# Mutating a minibinder against a DUF1273 protein

The target is a DUF1273 domain-containing protein from Eubacteriales.

Target sequence: MLCFFIGHRNATTQLMPRLESAIKKHICDYNVTDFVVGQYGAFDRMAARAVINAKKIYPGISLSILLPYHPAERKVYAPEGYDSTFYPPGMENVPHRFAISRANKYMIMHCDYLMAYAWQPGSNSKHLVEFARRHNIITTQLAKEQELLNAKA

Starting binder: NDEEIKEEIEEKLKELEESGILKDKYYKTYYEYLKNEFKKPLKGRIAKLLLRQVKYFLKKYKKKK

All structures and binding changes here were predicted by a computational model, not measured.

## The binder's three helices

The first variant put Q53F into helix 3. Gln53 had no reliable contacts, because the starting binder could not be confidently placed on the target. Predicted affinity decreased. The placement stayed uncertain, so no contact could explain the drop.

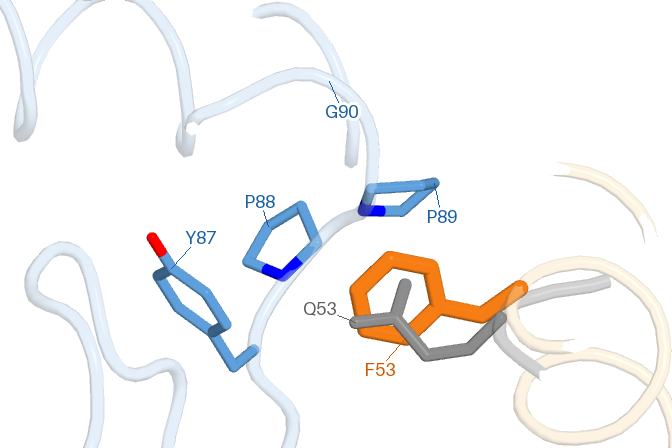
Q53F near target Tyr87, Pro88, Pro89 and Gly90, with the old side chain in gray, the new one in orange and target residues in blue. Only one of the repeated predictions is pictured each time, with dashes for its possible hydrogen bonds; the text counts only contacts that most of the models share.

I9V shortened an isoleucine in helix 1, also without known target partners. Predicted binding was essentially unchanged, and the binder still had no settled position.

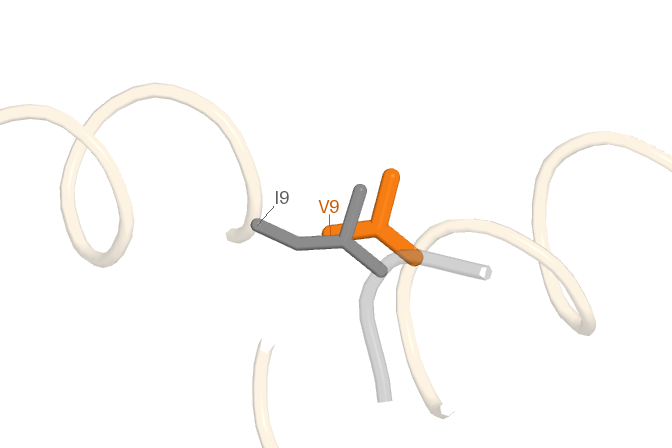
I9V, with no target residue close enough to be drawn.

Next, I46L and K60L were combined in helix 3, where neither original residue had dependable contacts. This variant was expected to bind about as well as the start. Its docking remained unresolved.

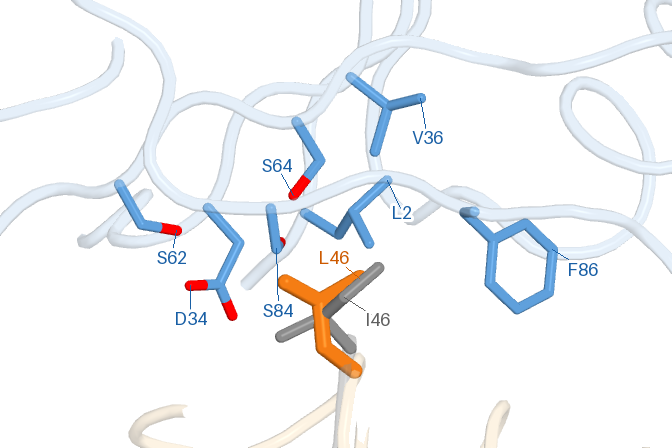
I46L near target Leu2, Asp34, Val36 and Phe86.

E37H replaced a helix 2 glutamate whose partners were likewise unknown. The result was predicted to bind worse, with no trustworthy interface to show why.

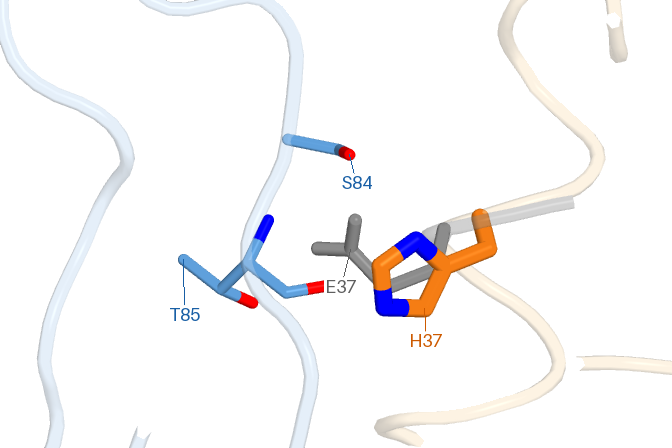
E37H near target Ser84 and Thr85.

Q53T returned to the unplaced Gln53 of the starting binder. Predicted affinity increased sharply, and this variant became the current lead. The binder now docked convincingly, with Thr53 against target Pro89. A compact side chain may let helix 3 approach that proline ring more closely than glutamine or phenylalanine would.

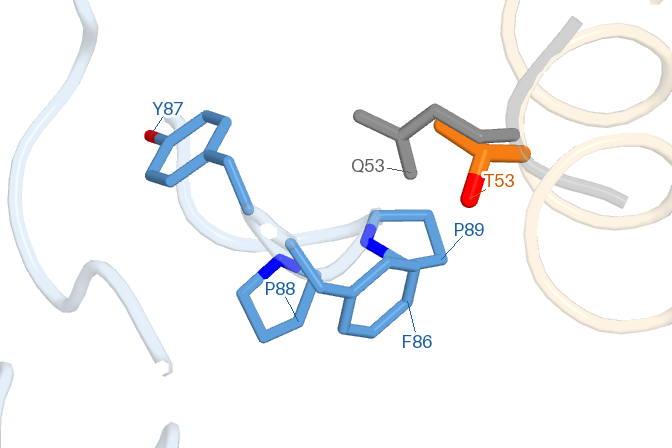
Q53T near target Phe86, Tyr87, Pro88 and Pro89.

## Around target Phe86, Ser84 and Thr85

L49I altered a helix 3 leucine that nestled against target Phe86, Met107 and His110. The variant was expected to be a much weaker binder, and its position on the target became uncertain again. Isoleucine is just as hydrophobic but branches closer to the backbone, so shape probably matters in this patch.

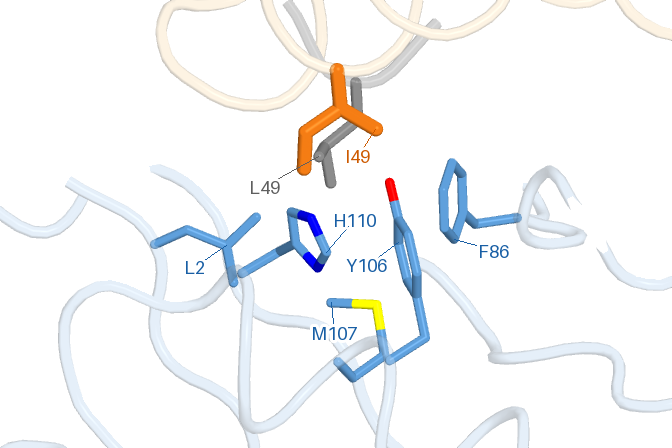
L49I near target Phe86, Met107 and His110.

In the binder's loop before helix 3, L42K replaced a leucine with no consistent target contact. This variant was predicted to bind better and took over as the current lead. Lys42 formed a hydrogen bond to target Ser84, suggesting that a long polar side chain could use a partner that leucine could not.

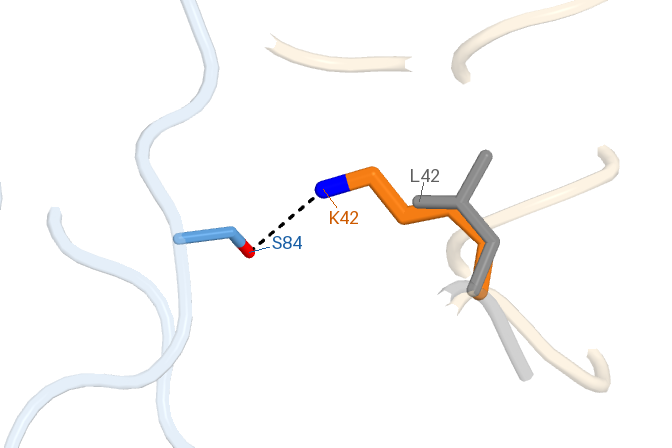
L42K near target Ser84.

L49I was then tried on the new lead, where Leu49 still met target Phe86, Met107 and His110. Once more, predicted affinity decreased steeply. The binder again lost its defined placement, so Lys42 apparently could not compensate.

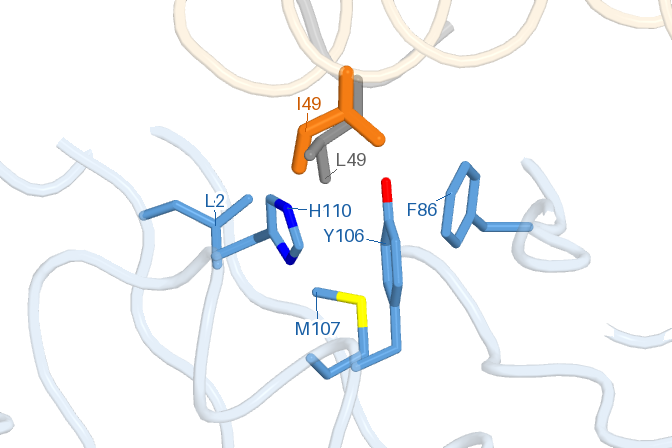
L49I in the Lys42 background, near target Leu2, Phe86, Tyr106, Met107 and His110.

E37A removed a glutamate that lay against target Thr85 and hydrogen-bonded to both its side chain and its backbone. The model predicted worse binding. Ala37 made no lasting contact, the bond from binder Tyr33 to Thr85 vanished, and binder Lys40 left target Ser84. The carboxylate likely anchored this polar edge of the interface, something a methyl group cannot do.

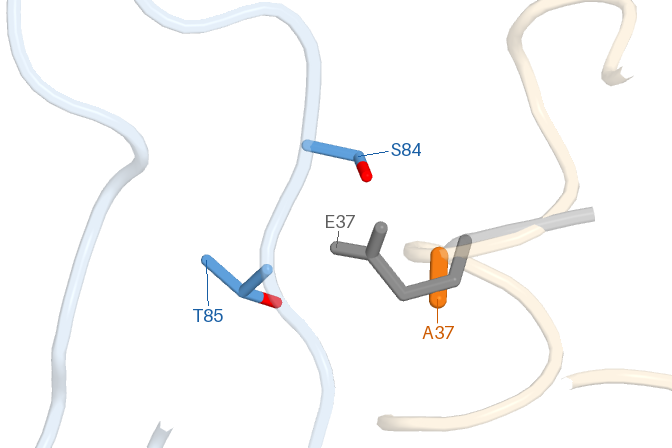
E37A near target Ser84 and Thr85.

## Around target His110 and Asp34

R52F swapped out a helix 3 arginine that touched target His110 and hydrogen-bonded to it. Predicted affinity hardly moved, and the lead stayed as it was. Phe52 found no steady partner, which suggests the arginine's contact had been worth little.

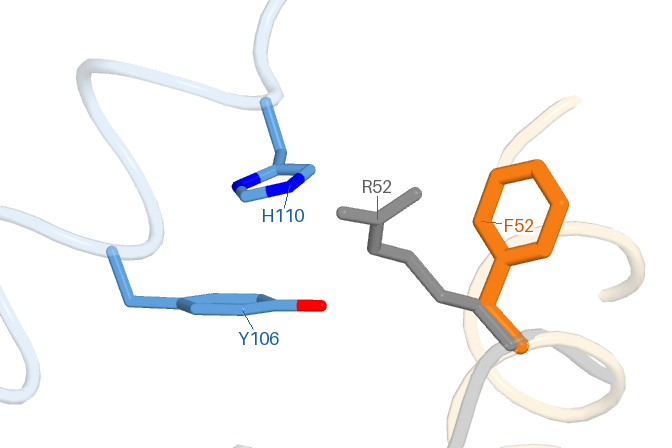
R52F near target Tyr106 and His110.

G44P changed a loop glycine that only grazed target Asp34. This variant, too, was expected to bind about the same and was not kept. Pro44 still just brushed Asp34, while binder Lys43 and Arg45 gained contact with it and Arg52 lost its bond to target His110. The loop seemed to tolerate a rigid residue without profiting from it.

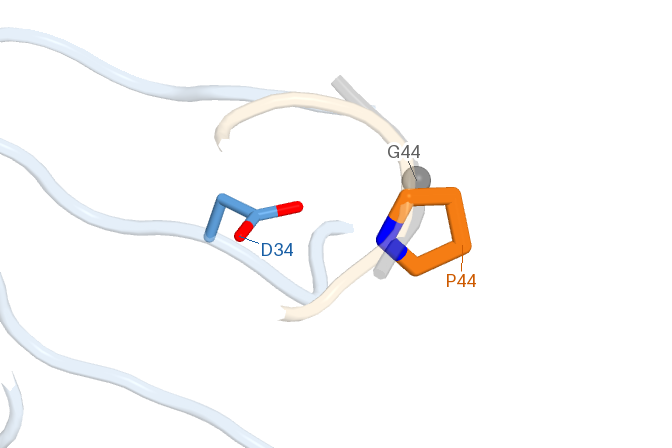
G44P near target Asp34.

## Along helix 3 and across to helix 2

I46L and K60M came as a pair. Ile46 had rested on target Asp34, while Lys60 lay against target Glu92 and formed a salt bridge with it. The variant was expected to be a much stronger binder and became the current lead.

Leu46 reached target Leu2 as well as Asp34, and Met60 only skimmed Glu92. On helix 2, Tyr26, Thr29 and Tyr33 gained contacts with target Ala72, Pro71 and Val76, respectively. Binder Arg45 lost its contact with target Met1 and its backbone bond to Asp34, and Arg52 lost its bond to target His110.

Better nonpolar packing may have outweighed the lost polar interactions, but neither mutation was tested alone. I46L had made no evident difference alongside K60L, although that was before the binder had a defined placement.

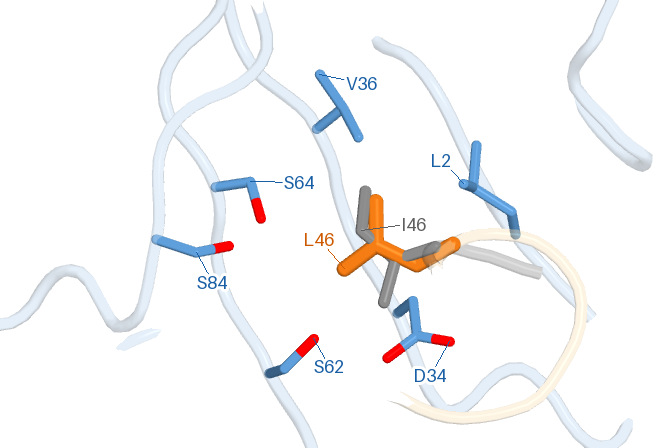
I46L, made together with K60M, near target Leu2, Asp34 and Val36.

R45G stripped the side chain from an arginine that leaned on target Leu2 and formed a salt bridge with target Asp112. Predicted affinity decreased greatly. Gly45 scarcely reached Leu2 and Asp34. Binder Leu49 picked up target Leu2 and Met107, but the newly gained helix 2 contacts disappeared. Losing the charge pair was a likely cause, and glycine may also have loosened the helix.

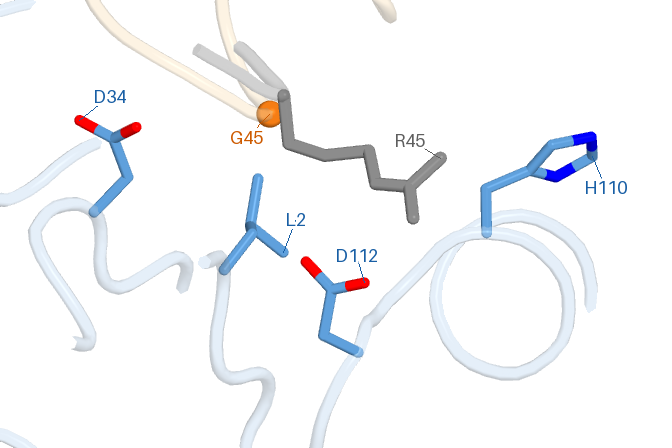
R45G near target Leu2, Asp34, His110 and Asp112.

T29W and Y56R were introduced together. Thr29 on helix 2 had touched target Pro71 and Ala72, while Tyr56 on helix 3 covered target Pro89, Gly90 and Glu92 and hydrogen-bonded to that glutamate. The pair was predicted to bind far worse.

Trp29 kept the old contacts and added a bond to the Pro71 backbone. Arg56 stayed on Pro89 and Gly90 and formed a salt bridge with Glu92. Binder Pro41, Lys42 and Lys43 also gained interactions, though Tyr33 lost target Val76. These contacts did not readily explain so large a drop, and it could not be assigned to either mutation.

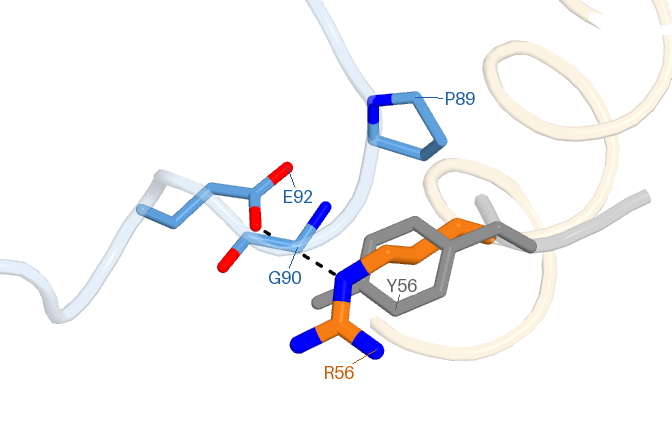
Y56R, made together with T29W, near target Pro89, Gly90 and Glu92.

## The patch between target Phe86 and Asp112

L49E put a charge in place of the leucine, which in the current lead contacted target Phe86 and His110. A much weaker binder was expected from this change. Glu49 kept both neighbors and hydrogen-bonded to target Tyr106. Helix 2 traded contacts: Tyr26 gained target Glu73, and Tyr30 replaced Thr29 at target Pro71. Meanwhile, binder Thr53 lost target Pro89, and Tyr56 lost its bond to target Glu92. The new hydrogen bonds probably could not repay the cost of burying a carboxylate among aromatic rings.

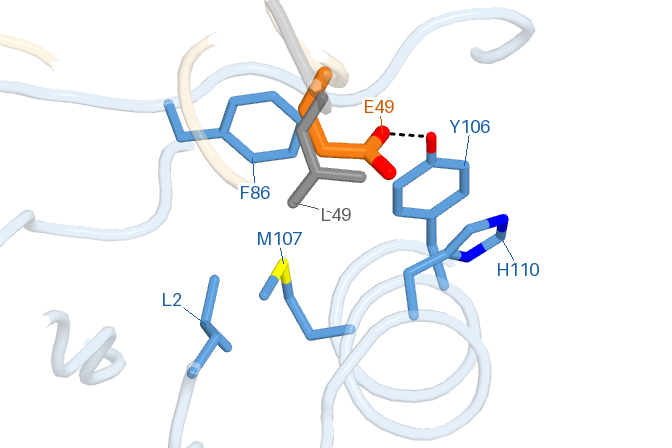
L49E near target Phe86, Tyr106, Met107 and His110.

R45E reversed the charge of the arginine that lay on target Leu2 and paired with target Asp112. Predicted affinity fell substantially. Glu45 touched target Met1, Leu2 and Asp34, but brought its negative charge close to Asp112. Binder Lys43 gained target Asp34 and Gly60, while Leu46 slipped off Leu2. Together with the glycine result, this suggested that a positive charge matters here, beyond simply filling the space.

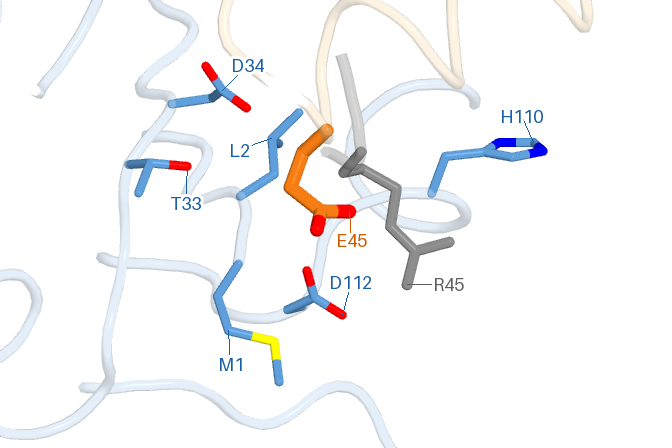
R45E near target Met1, Leu2, Asp34 and Asp112.

## What this target wants from a binder

The best design carried Q53T, L42K, I46L and K60M. It had a confidently modelled interface and was predicted to bind far better than the start.

Final binder: NDEEIKEEIEEKLKELEESGILKDKYYKTYYEYLKNEFKKPKKGRLAKLLLRTVKYFLKMYKKKK

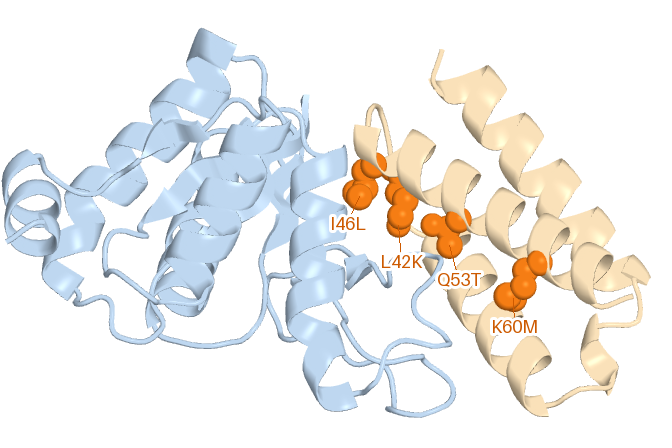
The final complex, with the target in pale blue, the binder in pale orange and side chains that differ from the start as orange spheres.

The predictions favor a closely fitted helix 3. That means compact threonine at binder position 53 against target Pro89, leucine at 49 against target Phe86 and His110, and arginine at 45 beside target Asp112. Leu46, touching target Leu2 and Asp34, was favored as a pair with Met60. Tyr56 covered the target's Pro89 to Glu92 loop, though its contribution was never isolated.

On helix 2, the predictions favor glutamate at 37 for hydrogen bonding to target Thr85. In the final model, binder Tyr26, Thr29, Tyr30 and Tyr33 spread over a surface including target His70, Pro71, Ala72, Val76 and Tyr87. Lysine was preferred to leucine at binder position 42, although its bond to target Ser84 did not persist in the final design. Positions 44 and 52 tolerated the substitutions tried.

The predictions argue against phenylalanine at binder position 53, isoleucine or glutamate at 49, glycine or glutamate at 45, alanine or histidine at 37, and the T29W and Y56R combination. Extra hydrogen bonds alone did not ensure better predicted binding; matching shape and charge to each patch appeared to matter more.